# Editing a nanobody against an NTF2 family protein from Echinicola

The target is a nuclear transport factor 2 family protein from Echinicola, or possibly one domain of it. The site in question spans parts of its helices, strands and loops, and mixes hydrophobic side chains with polar and charged ones.

Target sequence: MTEKGKFLKSFNEAFANGDIKTVLDAMTDDVEWVIVGDKTILGKAAVQSELQQMMPKAPLKISLAQIITHGKEAAVSGKIKMKDESLYAFCDTYEFSGFKNPKIKKMVSFVIKVDQTA

Starting nanobody (VHH): DVQLVESGGGLVQPGGSLRLSCAASGRTSSIRIMGWFRQAPGKEREFVVAINRRGNTHDAVSLEGRFTISRDNAKNTVYLQINSLRPEDTAVYYCASSTASMIMFALDEENYDYWGQGTLVTVSS

Folding the sequences together gives this model.
Amino acid sequence: MTEKGKFLKSFNEAFANGDIKTVLDAMTDDVEWVIVGDKTILGKAAVQSELQQMMPKAPLKISLAQIITHGKEAAVSGKIKMKDESLYAFCDTYEFSGFKNPKIKKMVSFVIKVDQTA
Amino acid sequence: DVQLVESGGGLVQPGGSLRLSCAASGRTSSIRIMGWFRQAPGKEREFVVAINRRGNTHDAVSLEGRFTISRDNAKNTVYLQINSLRPEDTAVYYCASSTASMIMFALDEENYDYWGQGTLVTVSS
Repeated sequence: MTEKGKFLKSFNEAFANGDIKTVLDAMTDDVEWVIVGDKTILGKAAVQSELQQMMPKAPLKISLAQIITHGKEAAVSGKIKMKDESLYAFCDTYEFSGFKNPKIKKMVSFVIKVDQTA
Repeated sequence: DVQLVESGGGLVQPGGSLRLSCAASGRTSSIRIMGWFRQAPGKEREFVVAINRRGNTHDAVSLEGRFTISRDNAKNTVYLQINSLRPEDTAVYYCASSTASMIMFALDEENYDYWGQGTLVTVSS
């Protein structure tokens, strides 16, 4: 697994655990977060506000399927099981600030509710 | 700052259908998510279904798609269509609203800021 791959694994685990500080520390100050079909969130302060409003009280059950890294870009796919057993599939794409000590400059999230049999 | 008023409850026969309404008033521009919960006698309140401003929905898995939410933005109203009614659907149905933006988190009642008083649905046995 690449260093960016390890970074993204830890980032997604922090998100699933509601560790807002670790999530924010992984982002640039001018980060852009696109939640496809919902909204675009610009800047670390706005991301912090969004996370504080919606983060779950209990950790999410996350499973990562693929972590793909290439240059300053990456994608992570996986599933999230909610406490009522509903299942969401996701694919997030990432753009990093650079190669050394990278931070997330842009994140695009595709999140789709799926059937349990899928 | 937001008031929610449910209506449409009543007595129905098994296999029948019922439509509940929830009218929102006050600072309705802050509402991102509207949802329905229910509480059967002797049970804890449970999530039914929710809708965001873009029309995306999250349905409770246990209810097997018999519950459909829709919205009328002009009237600041959401509707709950309940089909194939069963005696176990007997409950007080509550409308709730949230300022949170992500529909996948709508199942957590702690994310809802305002609640209606509830409307009783009784399905005869």

Every structure and every verdict on binding here comes from computation, not measurement. Each round edits the baseline, meaning the best design so far. Residues are numbered sequentially along each chain, not by an antibody scheme.

## Round 1: S101E and D108E

Both edits fall in the binder's CDR3, where Ser101 hydrogen-bonds to target Glu50 and Asp108 forms a salt bridge with target Lys83. The pair comes out behind in the prediction, and the nanobody cannot be placed reliably. A glutamate at 101 may crowd or repel Glu50, though either edit could be responsible.

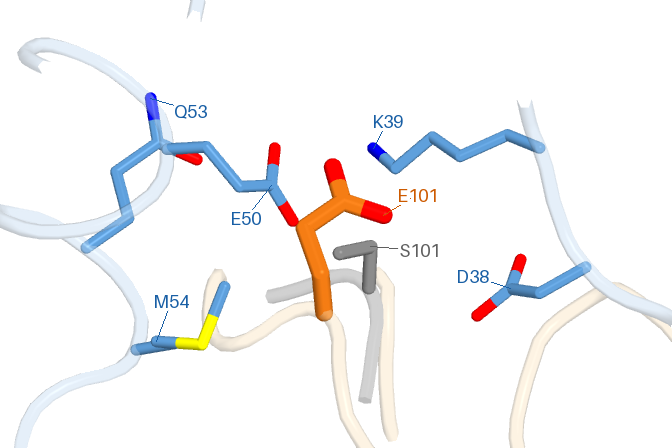
S101E near target Lys39, Glu50 and Gln53, with the old side chain in gray, the new one in orange and target residues in blue. Each close-up shows one of several predicted models, with close polar atoms joined by dashes; the description keeps to bonds found in a majority of the models.

## Round 2: N56Y and S101W

Aromatic rings replace CDR2's Asn56, which has no consistent target contact, and Ser101, the partner of target Glu50. Predicted binding is weaker. No dependable complex emerges; tryptophan may be too bulky for 101, but its effect cannot be separated from the tyrosine's.

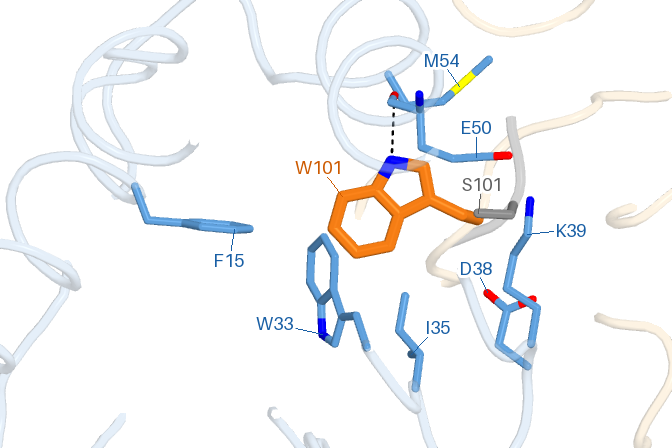
S101W among target residues including Trp33, Ile35, Lys39 and Glu50.

## Round 3: N52S

This edit shortens Asn52, a CDR2 residue with no lasting hold on the target. The prediction is about level, so the baseline stays. Serine finds no regular partner either. Elsewhere, binder Ser101 gains a hydrogen bond to target Lys39 while binder Phe105 loses contact with target Met82, shifts that may offset each other.

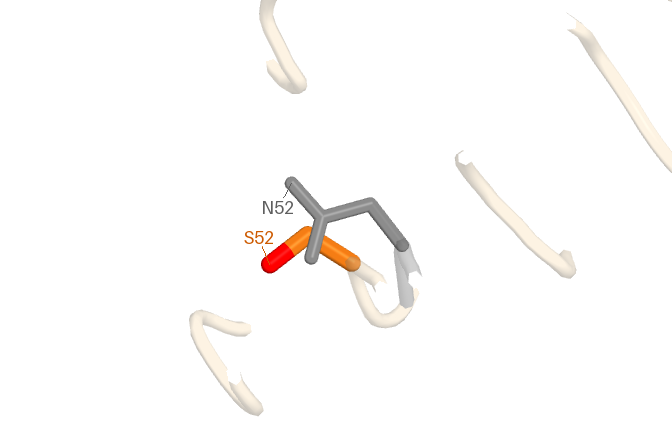
N52S, with no target residue near enough to draw.

## Round 4: R32A and S101D

Arg32 in CDR1 forms a salt bridge with target Asp38 but also sits near the like-charged Lys39. It becomes alanine, while Ser101, bonded to target Glu50, becomes aspartate. This design falls behind in the prediction, and its placement is uncertain. Losing the Asp38 contact could hurt, as could putting an acid beside Glu50.

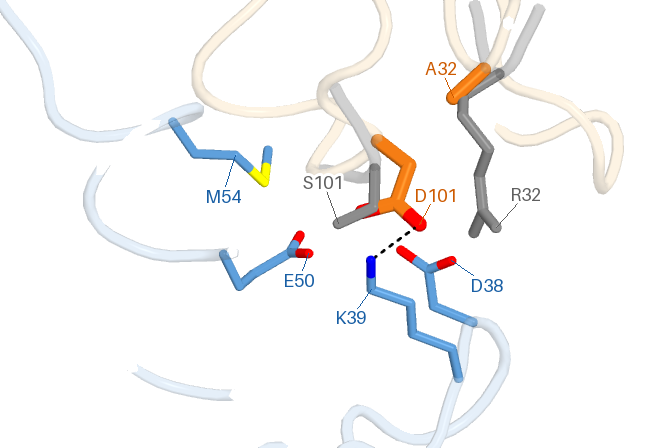
S101D and R32A with target Asp38, Lys39, Glu50 and Met54.

## Round 5: S101R

Ser101 alone changes, trading the hydroxyl that bonds to target Glu50 for a long, positive side chain. The result is weaker predicted binding, without a trustworthy bound arrangement. Acidic, aromatic and basic replacements have now all appeared in losing designs. Only arginine is tested alone, but the pattern suggests that small size matters more here than charge.

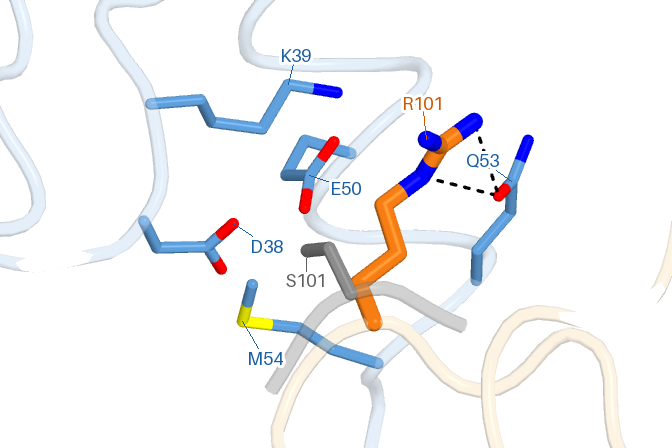
S101R beside target residues including Lys39, Glu50 and Gln53.

## Round 6: R54G

The binder's Arg54, in CDR2, rests against target Gly37 and Asp38 and hydrogen-bonds to the Asp38 backbone. Replacing it with glycine leaves predicted binding about the same, and the edit is not kept. Glycine only grazes Gly37, so the arginine's contacts seem to bring little net benefit.

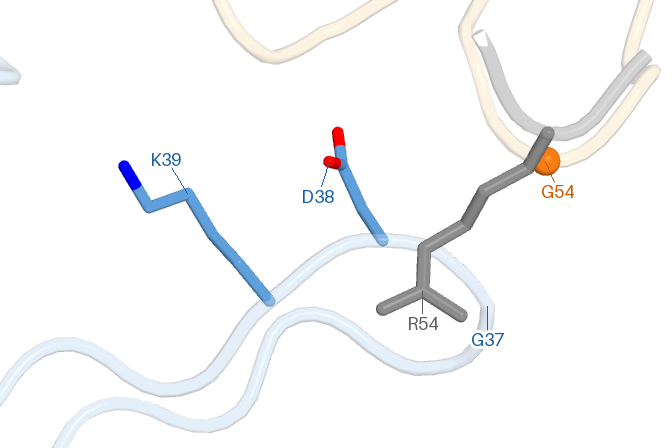
R54G next to target Gly37, Asp38 and Lys39.

## Round 7: R32H

Histidine replaces Arg32, which pairs with target Asp38 and lies close to Lys39. The edit comes out ahead in the prediction and enters the baseline.

His32 hydrogen-bonds to Asp38 and lies against it. Being mostly neutral, it plausibly keeps that partner while easing repulsion from Lys39. Meanwhile, binder Met102 gains contact with target Trp33, and binder His58 loses its hydrogen bond to target Ser86.

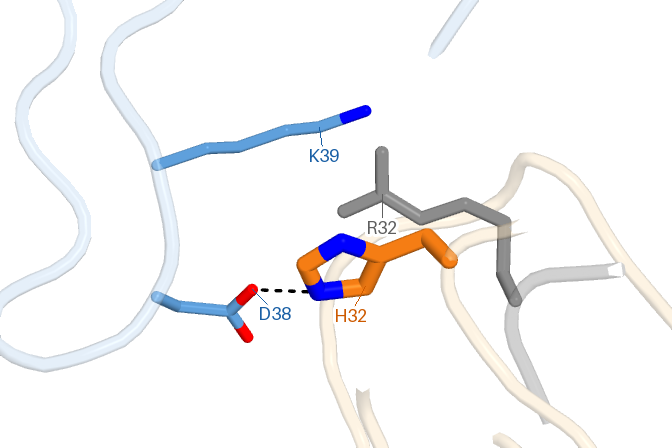
R32H with target Asp38 and Lys39.

## Round 8: N52S and A100I

Asn52, which now brushes target Asp38, becomes serine. CDR3's Ala100, which sits against target Gln53, becomes isoleucine. Predicted binding is stronger, and both edits carry forward.

Ile100 reaches target Met54 as well as Gln53, while Ser52 remains at the edge of Asp38. Binder Met102 picks up target Val111, and binder Arg54 loses its bond to the Asp38 backbone. Added hydrophobic contact is a reasonable explanation, though N52S was neutral only on an earlier baseline and may contribute here.

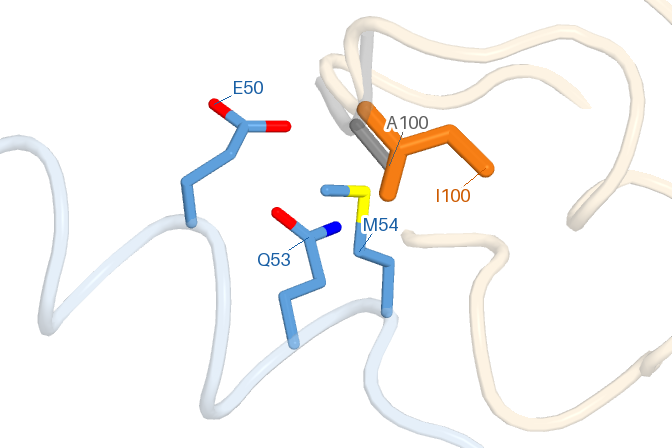
A100I with target Glu50, Gln53 and Met54.

## Round 9: D59H and F105V

CDR2's Asp59 makes a salt bridge with target Lys113, and CDR3's Phe105 nestles among target Phe15, Met54, Leu60 and Met82. With histidine and valine in their places, the design lands far behind in the prediction. No reliable complex is found. Valine is probably too short to cover that hydrophobic patch, and the salt bridge is presumably lost too, so the cause may be shared.

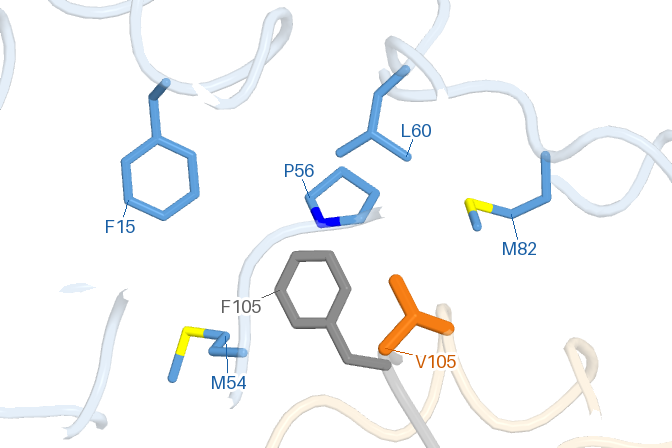
F105V amid target Phe15, Met54, Pro56, Leu60 and Met82.

## Round 10: D59Q and M102W

Asp59, the partner of target Lys113, becomes neutral glutamine. Tryptophan replaces CDR3's Met102, which tucks against target Trp33, Ile35, Met54 and Val111. Predicted binding is far weaker, and the nanobody's position is unresolved. A rigid ring may not fit where flexible methionine does. However, this round and the previous one both remove Asp59's charge, which could also explain the drops.

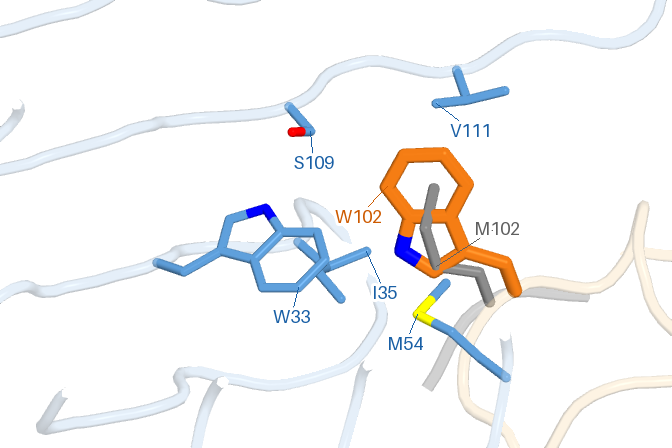
M102W among target residues including Trp33, Ile35, Met54 and Val111.

## Round 11: S98P

Proline replaces Ser98, a CDR3 residue in faint contact with target Gln53. The baseline stays ahead in the prediction. Pro98 has no persistent contact, binder Thr99 loses its backbone hydrogen bond to target Lys39, and binder Met102 parts from target Val111. Proline's restricted backbone may shift the neighbors that do the binding.

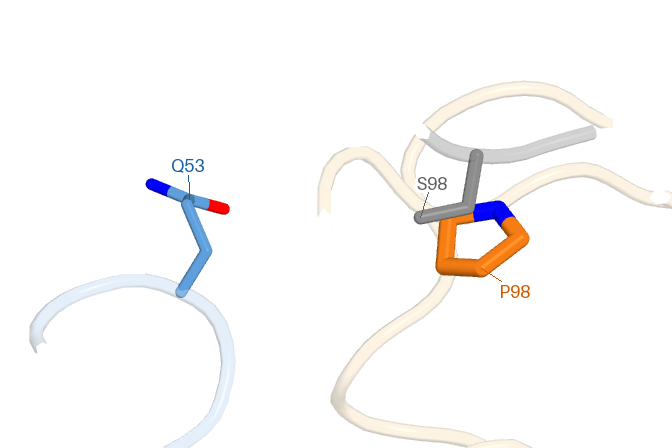
S98P near target Gln53.

## Round 12: R54G and D113N

Binder Arg54, now lying against target Gly37 and bonded to its backbone, becomes glycine. CDR3's Asp113, which skims target Gln53, becomes asparagine. Together they strengthen predicted binding and join the baseline.

Gly54 has only light contact with Gly37 and Asp38, as does Asn113 with Gln53, so the contacts do not explain the gain. R54G alone was neutral on a different baseline, which is not enough to credit D113N.

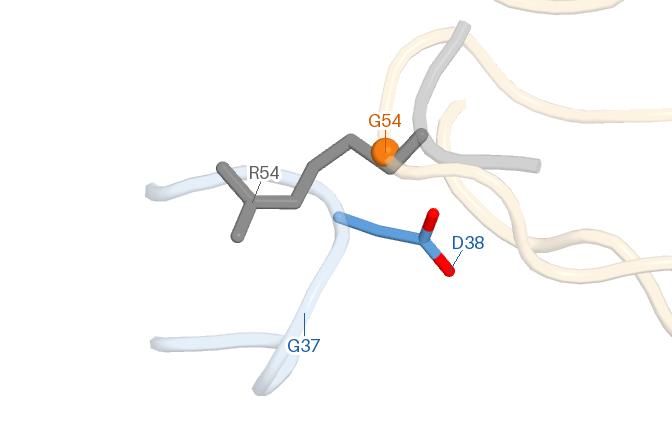
R54G beside target Gly37 and Asp38.

## Round 13: N111K

The binder's Asn111, in CDR3, just reaches target Gln53 and Met54. A lysine there comes out ahead in the prediction and is kept. Lys111 hydrogen-bonds to the backbone of target Met55, probably helped by its longer reach. That appears to outweigh binder Leu107 losing contact with target Met82 and Lys83.

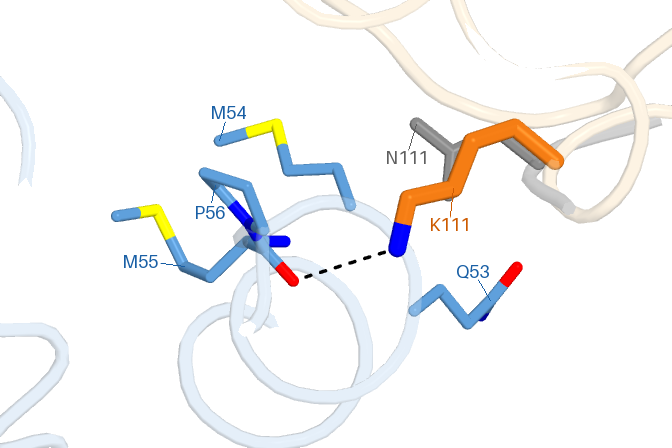
N111K with target Gln53, Met54, Met55 and Pro56.

## Round 14: I103V

This edit trims a carbon from CDR3's Ile103, which has marginal contact with target Tyr88. Predicted binding is stronger, making this the new baseline. Val103 is similarly peripheral to Tyr88, and binder Met102 loses contact with target Trp33. Neither observation accounts for the improvement.

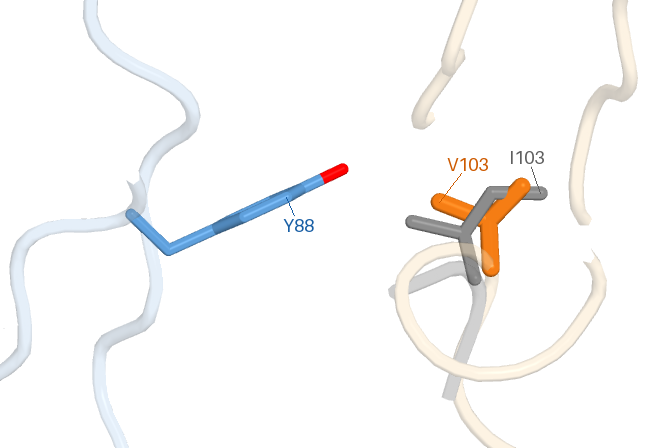
I103V near target Tyr88.

## Round 15: F105R

Arginine replaces Phe105, whose ring now meets target Phe15, Met54, Met55, Pro56, Leu60 and Met82. The edit comes out behind in the prediction and is dropped. Arg105 keeps only Met54, which binder Lys111 now also leans on. Taken with the valine variant, this suggests that the patch needs a side chain that is both large and nonpolar.

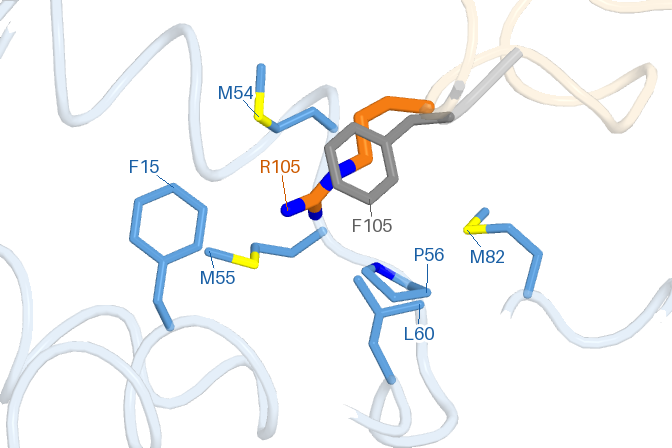
F105R among target residues including Phe15, Met54, Leu60 and Met82.

## The design with R32H, N52S, R54G, A100I, I103V, N111K and D113N

The best design is the baseline set in round 14. Its predicted binding is far stronger than the starting nanobody's, and its interface is modelled with confidence.

Final sequence: DVQLVESGGGLVQPGGSLRLSCAASGRTSSIHIMGWFRQAPGKEREFVVAISRGGNTHDAVSLEGRFTISRDNAKNTVYLQINSLRPEDTAVYYCASSTISMVMFALDEEKYNYWGQGTLVTVSS

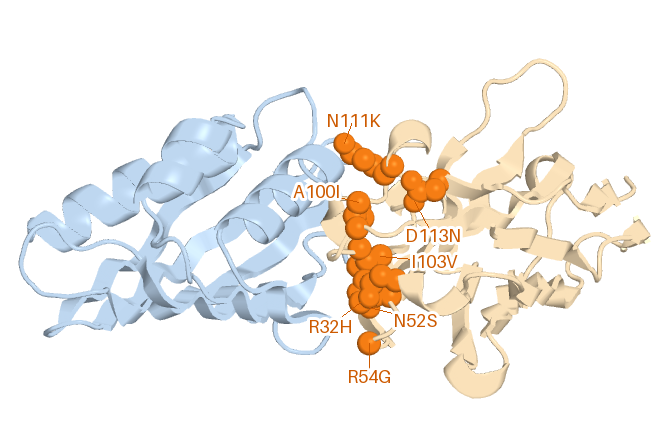
The whole final complex, with the target in pale blue, the binder in pale orange and side chains that differ from the start as orange spheres.

## What this target wants from a binder

The predictions favor a largely hydrophobic stretch of CDR3. The binder's Phe105 covers the target patch around Phe15, Leu60 and Met82, Met102 meets target Ile35, Met54 and Val111, and Ile100 lies on target Gln53 and Met54. Binder Met104, never edited, contacts target Ile80, Met82 and Tyr88. Within this stretch, a small polar serine is favored at 101, where it bonds to target Lys39 and Glu50. Farther along, lysine at 111 reaches the backbone of target Met55.

Polar contacts complete the modelled interface. Binder His32, Ser52 and Asn56 hydrogen-bond to target Asp38, with histidine preferred over arginine at 32. Binder His58 bonds to target Asp84 and Tyr88, and binder Asp59 pairs with target Lys113. A large side chain at binder position 54 appears unnecessary.

The predictions argue against proline at 98 and arginine at 101 or 105. On the less direct evidence of paired edits, they also discourage acidic or bulky residues at 101, alanine at 32, tryptophan at 102, valine at 105 and removing the negative charge at 59.